Interviewer: The target is an HTH marR-type domain-containing protein from Spartinivicinus.

Target sequence: MSDLKTDSLTSALQVFRDIDPSLTIDQLIVLLTLGKEGPLRSADIKQKLNLSHHNFADVIEPLFNGHTIRKQSNASFIESGTYADDHRQRVVYVNDDGMKVLKTALSHLS

Starting minibinder: SLEEEFKKLEKRMKNNAFIVADLVEDGGDEEFAKKKIKKYEKEIKEAVKELLKETKDKELSKRVRKYEKAFLKFMKEKSKN

The predicted pose of the binder on its target:
């Protein structure tokens, strides 16, 4: 890989690290997947990323509620909702704060 | 502001309810789901208690207690399944 691609990826990852140094790789992949695909059901996320039932809960919780590592509260990056007003079609999607972070990080790759 | 803090707490209740509903619907590990339920009940009760100490607004307090009651009822219903 060229040094330019490595530097660009490093810069993008630094955006995430600066916002929340506690984010895991699985959490970043979930956030990126939702940013690309839009709202997804829990089952769809689990299938796409091969996450177990337990791993999914632990991965998604900090993305919903933020981490308490810094005195300033981290913003939540995702929210829950319903697709087509059907209570059985619960979905997760990237909120406004999460989209801002994604756009900033991805700007380093282009 | 206290209204912004309440909106964050409301969102936290909604998000925690989502996680619990997902865990219970998959029917996986009953013990794991009950652990999450008890954790969230404790966290929400503590957060509500802290918020209510900071507000003198009786209408806000009434709304906060209403949401807490609904959340805890939902958690109790999910813990029975």

Designer: All structures and outcomes here are computed predictions, untested by experiment.

Interviewer: The first round is p.Phe18Ser, in the binder's first helix. Phe18 rests against target Phe64, Ser80, Arg90 and Val92. Is this a predicted downgrade?

Designer: Yes, a predicted downgrade, so the starting design stays. Serine only grazes target Ser80 and Arg90, probably leaving a largely hydrophobic patch uncovered.

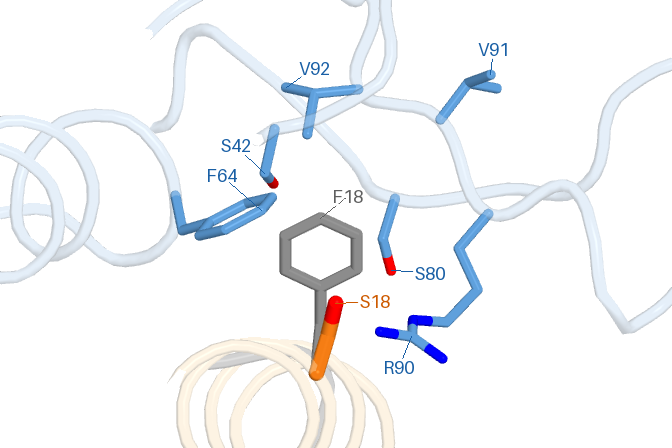
The p.Phe18Ser edit, old side chain gray and new orange, with target residues including Phe64, Ser80, Arg90 and Val92 in blue. Here and below, any dashes link polar atoms that lie close in one sampled model; the description keeps to bonds found in a majority of the models.

Interviewer: Ala21, in the same binder helix, just brushes target Arg90. Would p.Ala21Glu be preferred?

Designer: No, neither version is predicted to bind better, so alanine stays. Glutamate forms a salt bridge with Arg90, but the cost of shedding water may cancel the gain.

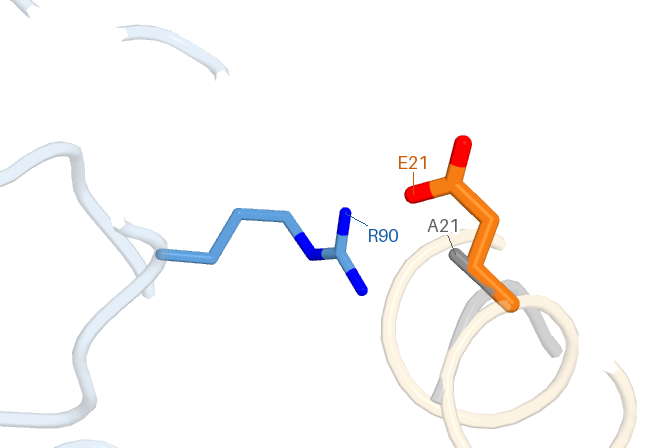
The p.Ala21Glu edit beside target Arg90.

Interviewer: Binder Lys14 hydrogen-bonds to the backbone of target Ser80. Binder Asp22 hydrogen-bonds to target Ser42, pairs with Lys46 and touches Phe56. Do p.Lys14Tyr and p.Asp22Tyr make a better binder?

Designer: No, a far worse one by prediction, and both are dropped. The complex cannot be placed reliably, so the new contacts are unknown. Bulky rings may disrupt those polar links, but neither edit can be singled out.

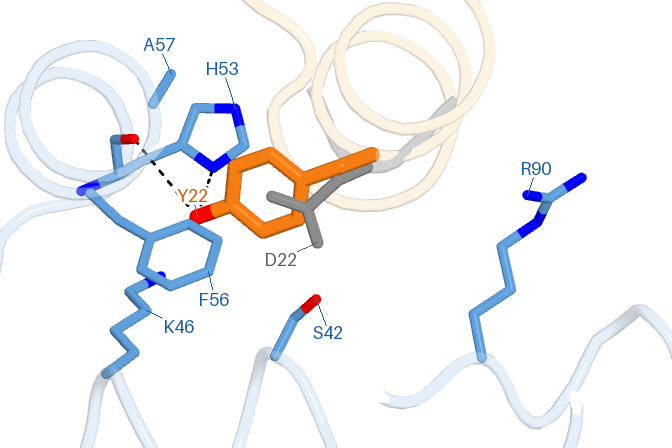
The p.Asp22Tyr edit near target Ser42, Lys46 and Phe56.

Interviewer: Binder Lys8 grazes target Ser73, and Phe32, in the binder's second helix, leans on target His54. Do p.Lys8Asn and p.Phe32Tyr leave binding unchanged?

Designer: No, predicted binding goes up, and both carry forward. Asn8 meets target Gln72, while Tyr32 keeps His54 and hydrogen-bonds to target Asp58, though binder Asp26 loses its contacts. The added hydroxyl plausibly helps, but either edit could be responsible.

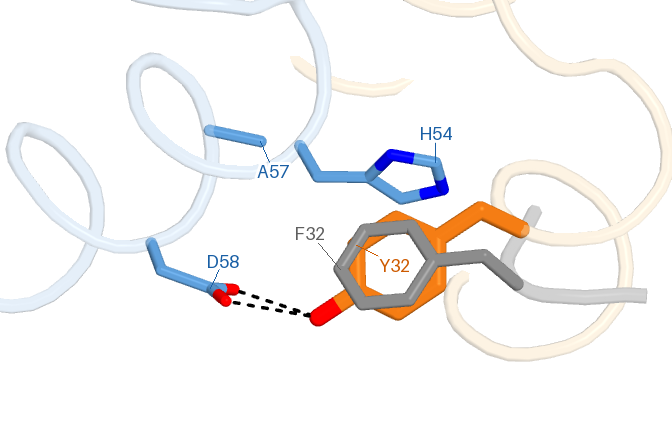
The p.Phe32Tyr edit with target His54, Ala57 and Asp58.

Interviewer: Next, p.Tyr32Trp replaces that tyrosine, and p.Ala47Gly trims a second-helix residue touching target Ile69 and Arg70. Is the association less stable?

Designer: Yes, it is modelled as less stable, so neither stays. Tryptophan lies against target His54 and Ala57 without the Asp58 bond, and glycine scarcely reaches Arg70. Either loss could matter.

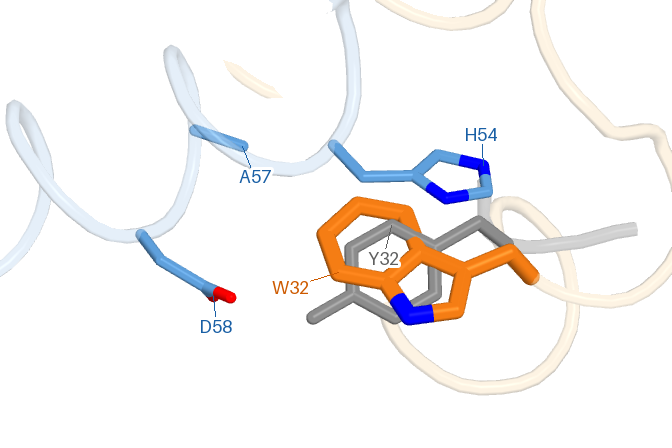
The p.Tyr32Trp edit with target His54, Ala57 and Asp58.

Interviewer: Further along that helix, binder Leu51 skims Arg70 in a target loop, and binder Glu54 forms a salt bridge with the same arginine. Is p.Leu51Ala with p.Glu54Lys a downgrade?

Designer: No, essentially a lateral move in the predictions, and the pair is set aside. Neither new residue holds a steady target contact, so that bridge seems dispensable in this design.

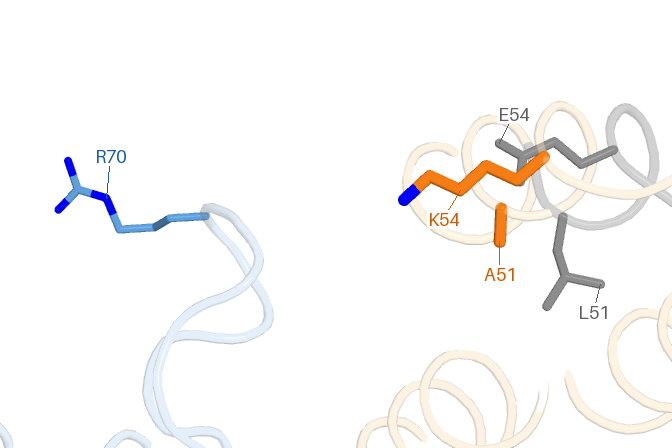
The p.Leu51Ala and p.Glu54Lys edits near target Arg70.

Interviewer: Binder Lys39 pairs with target Glu61, and binder Ala47 sits against target Ile69 and Arg70. Would p.Lys39Phe with p.Ala47Gly be preferred over the best design so far?

Designer: No, neither design is expected to bind better, so nothing changes. Both positions lose steady contact with the target. Glycine being tolerated here hints that tryptophan causes the earlier decline, without proving it.

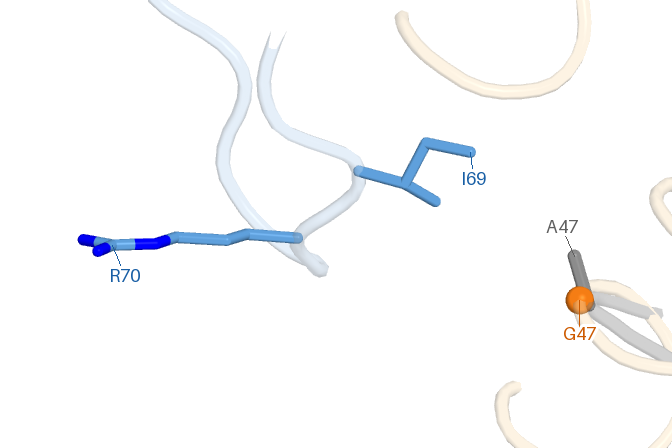
The p.Ala47Gly edit beside target Ile69 and Arg70.

Interviewer: Lys53, in the binder's second helix, has no lasting target contact. Does p.Lys53Glu make a better binder?

Designer: Yes, by prediction it does, and it is kept. Glutamate makes no lasting contact either. Elsewhere, binder Ile19 gains target Ala57, and binder Asn15 switches its hydrogen bond from target Ser80 to Asn65. These shifts don't clearly explain the gain; longer-range electrostatics might contribute.

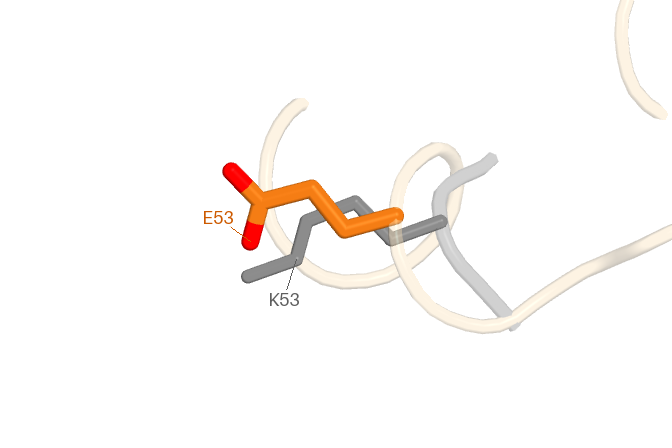
The p.Lys53Glu edit, with no target residue close enough to draw.

Interviewer: In this new background, binder Ala21 still only brushes target Arg90. Does p.Ala21Glu leave binding unchanged?

Designer: Yes, computed binding is about the same, so alanine remains. The Arg90 salt bridge forms again, while binder Glu5 and Asn8 lose contacts along the target's Arg70 to Gln72 loop, possibly offsetting it.

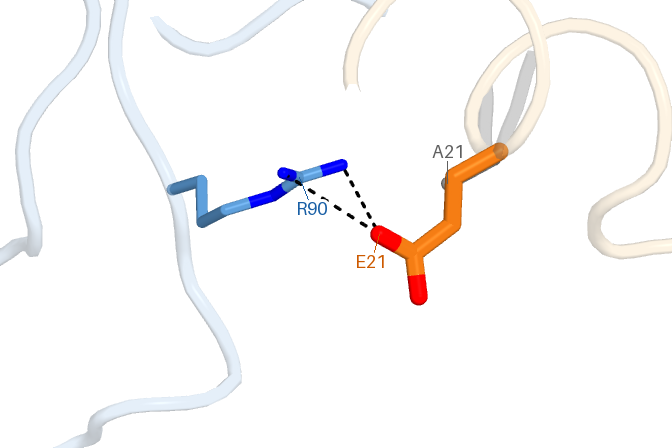
The p.Ala21Glu edit with target Arg90.

Interviewer: Now p.Arg12Asn accompanies p.Ala21Glu. Arg12, in the binder's first helix, touches target Asn65 and Ile69 and hydrogen-bonds to the Thr68 backbone. Is the association less stable?

Designer: No, it is predicted to be more stable, and both edits carry forward. Asn12 keeps the Asn65 and Thr68 contacts, Glu21 pairs with target Arg90, and binder Glu5 and Leu51 gain contacts with target Lys71 and Arg70, respectively. Since Glu21 alone makes little difference, the benefit likely comes from the shorter, uncharged Asn12 or from the combination.

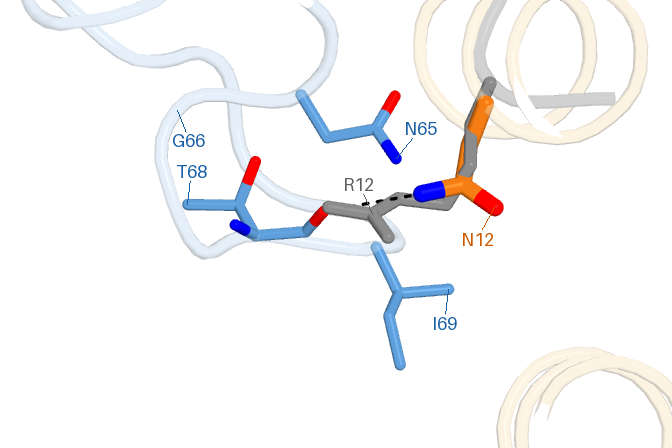
The p.Arg12Asn edit near target Asn65, Thr68 and Ile69.

Interviewer: Ala17, in the binder's first helix, has no steady target partner. Should p.Ala17Lys count as a downgrade?

Designer: Yes, a predicted downgrade, so alanine stays. Lysine finds no partner either, and the contacts don't explain the result.

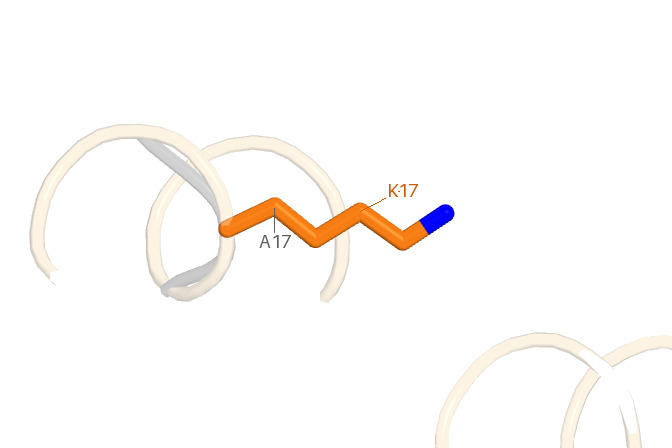
The p.Ala17Lys edit, with no target residue within drawing distance.

Interviewer: Binder Leu2 grazes target Arg70, while binder Tyr40 lies against target Glu61 and hydrogen-bonds to it. Would p.Leu2Ile with p.Tyr40Trp be preferred?

Designer: No, the best design so far is predicted to bind far better and stays. Ile2 has no steady contact, and Trp40 keeps both Glu61 interactions, so contacts hardly explain so large a drop. The bigger ring or isoleucine's weaker helix preference might strain the binder.

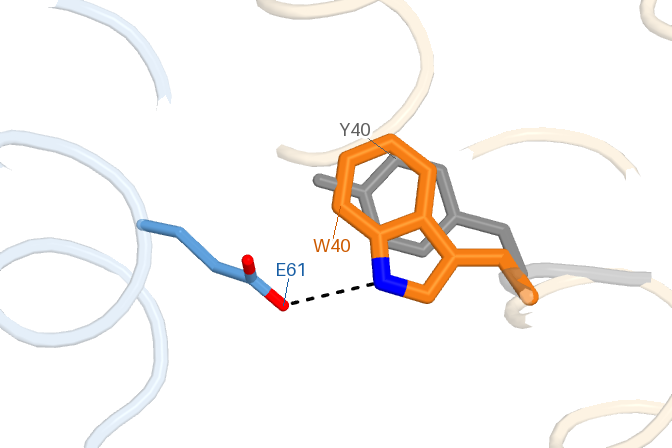
The p.Tyr40Trp edit beside target Glu61.

Interviewer: Binder Asp22 engages target Ser42, Lys46 and Phe56, and binder Leu23 rests on target His53 and Ala57. Do p.Asp22Gln and p.Leu23Trp make a better binder?

Designer: No, a far worse one as modelled, and both are discarded. Gln22 keeps Ser42 but loses Phe56 and the Lys46 salt bridge, while Trp23 adds target His54. Binder Lys14 also loses its bond to target Ser80. Lost charge, added bulk or both may be responsible.

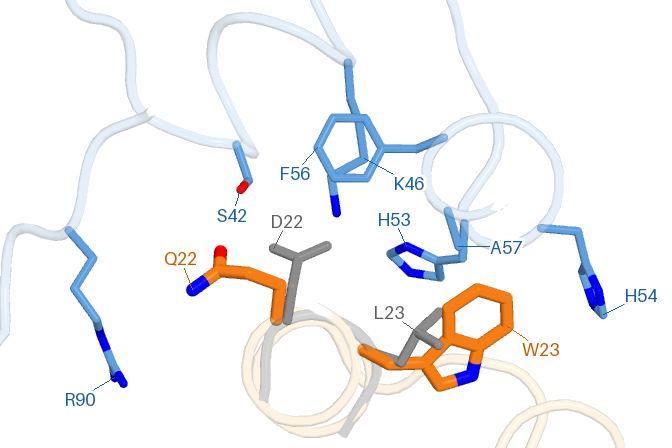
The p.Asp22Gln and p.Leu23Trp edits near target Ser42, Lys46, His53, His54 and Ala57.

Interviewer: Binder Glu54 still pairs with target Arg70. Does p.Glu54Arg leave binding unchanged?

Designer: No, predicted binding falls sharply, so glutamate stays. Arg54 has no stable contact, and binder Glu5 loses its salt bridges to target Arg70 and Lys71. Charge repulsion alone seems insufficient, because lysine is tolerated here alongside p.Leu51Ala. The damage may depend on arginine itself or on the surrounding sequence.

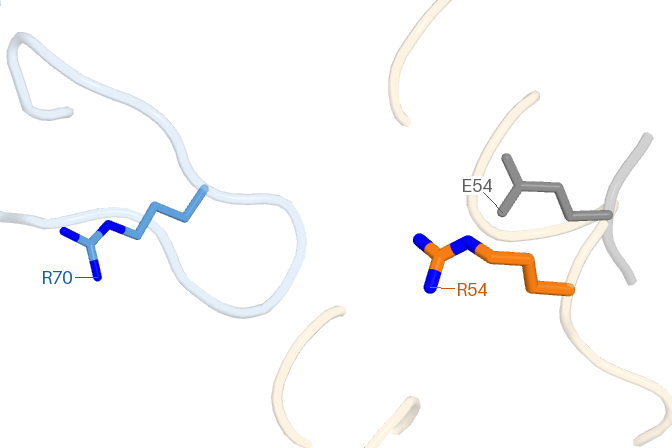
The p.Glu54Arg edit near target Arg70.

Interviewer: Binder Phe18 now nestles among target Ile60, Phe64, Ser80, Arg90 and Val92, and binder Tyr40 still hydrogen-bonds to target Glu61. Is p.Phe18Asp with p.Tyr40Ile a downgrade?

Designer: Yes, a large predicted downgrade, and both are dropped. No trustworthy arrangement of the complex emerges, leaving the new contacts unknown. Aspartate would put a charge on a mostly hydrophobic patch, and isoleucine's side chain cannot hydrogen-bond to Glu61. The serine round suggests that losing the Phe18 ring contributes, but each edit's share is unclear.

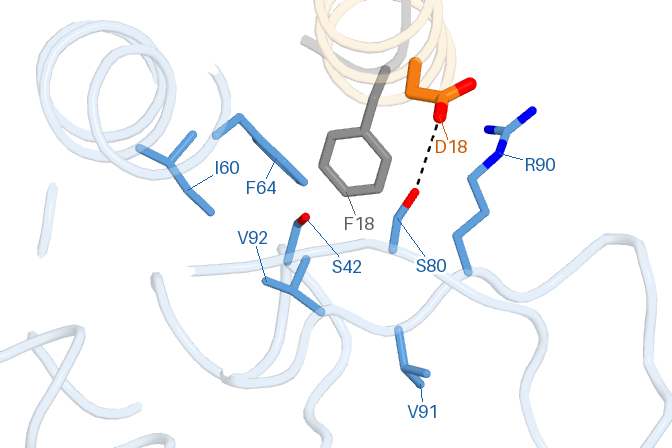
The p.Phe18Asp edit among target Ile60, Phe64, Ser80, Arg90 and Val92.

Interviewer: Binder Glu21 and Lys39 form salt bridges with target Arg90 and Glu61, respectively. Do p.Glu21Gln and p.Lys39Tyr make the association less stable?

Designer: Yes, far less stable by prediction, and neither is kept. Each new residue only skims its partner, and binder Glu5 again loses its bridges, though binder Glu46 gains one to target Arg70. Neither edited bridge looks essential in earlier rounds, so their joint loss or the wider rearrangement may matter.

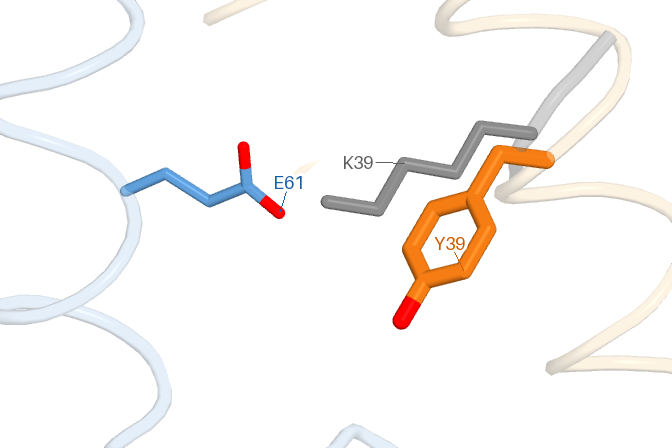
The p.Lys39Tyr edit beside target Glu61.

Interviewer: Leu23, near the end of the binder's first helix, lies against target His53 and Ala57. Would p.Leu23Gln be preferred?

Designer: No, the best design so far is expected to bind better, so leucine stays. Glutamine keeps both contacts and adds hydrogen bonds to His53, but binder Ile19 loses target Ala57 and binder Tyr32 no longer leans on target Asp58. The new bonds may not repay the loss of snug nonpolar packing.

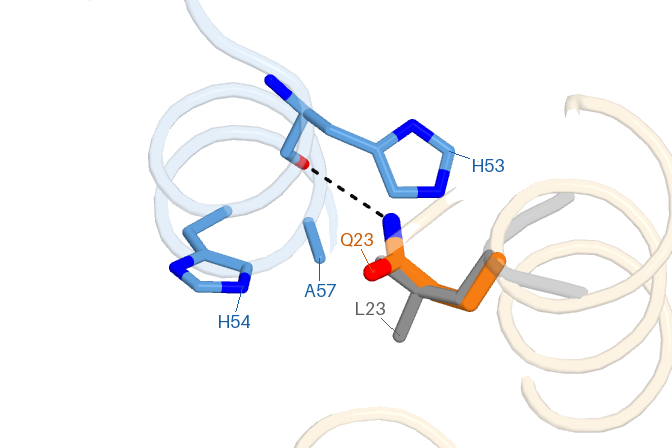
The p.Leu23Gln edit with target His53, His54 and Ala57.

Interviewer: Which design is best overall?

Designer: The one carrying p.Lys8Asn, p.Arg12Asn, p.Ala21Glu, p.Phe32Tyr and p.Lys53Glu. It is predicted to bind far better than the start, and its interface is modelled with confidence.

Final sequence: SLEEEFKNLEKNMKNNAFIVEDLVEDGGDEEYAKKKIKKYEKEIKEAVKELLEETKDKELSKRVRKYEKAFLKFMKEKSKN

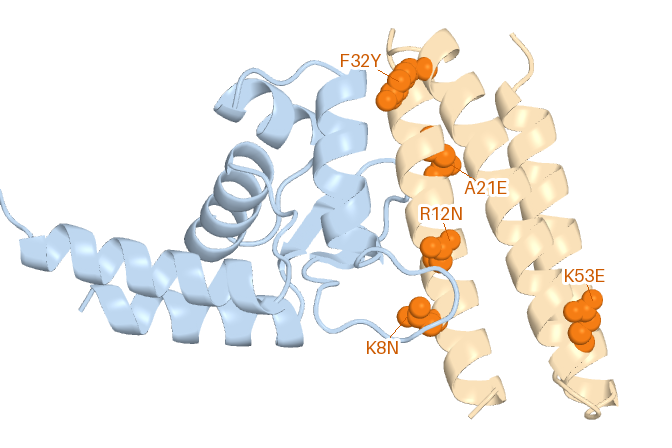
The whole final complex, target pale blue and binder pale orange, with side chains that differ from the start as orange spheres.

Interviewer: What does this target want from a binder?

Designer: The predictions favor a nonpolar center on the binder's first helix: aromatic Phe18 against target Ile60, Phe64 and Val92, with aliphatic Ile19 and Leu23 around target Ala57. Acidic side chains suit the basic rim, with binder Asp22 meeting target Lys46, binder Glu21 and Glu25 meeting target Arg90, and binder Glu5, Glu50 and Glu54 meeting target Arg70. Target Asp58 and Glu61 take hydrogen bonds from binder Tyr32 and Tyr40 and positive charge from binder Lys36 and Lys39. Short, neutral asparagines at binder positions 8 and 12 fit along the target's loop, though each arrives with a second edit. Binder Glu53 and Ala17 are favored over lysine for reasons the contacts don't reveal.

The predictions disfavor a small polar residue at binder position 18, glutamine at 23 and arginine at 54. Paired edits also caution against tryptophan at 23, 32 or 40, replacing Asp22, and removing the charges at 21 and 39 together. An extra salt bridge or hydrogen bond does not by itself ensure a predicted gain, especially when existing contacts are lost along the way.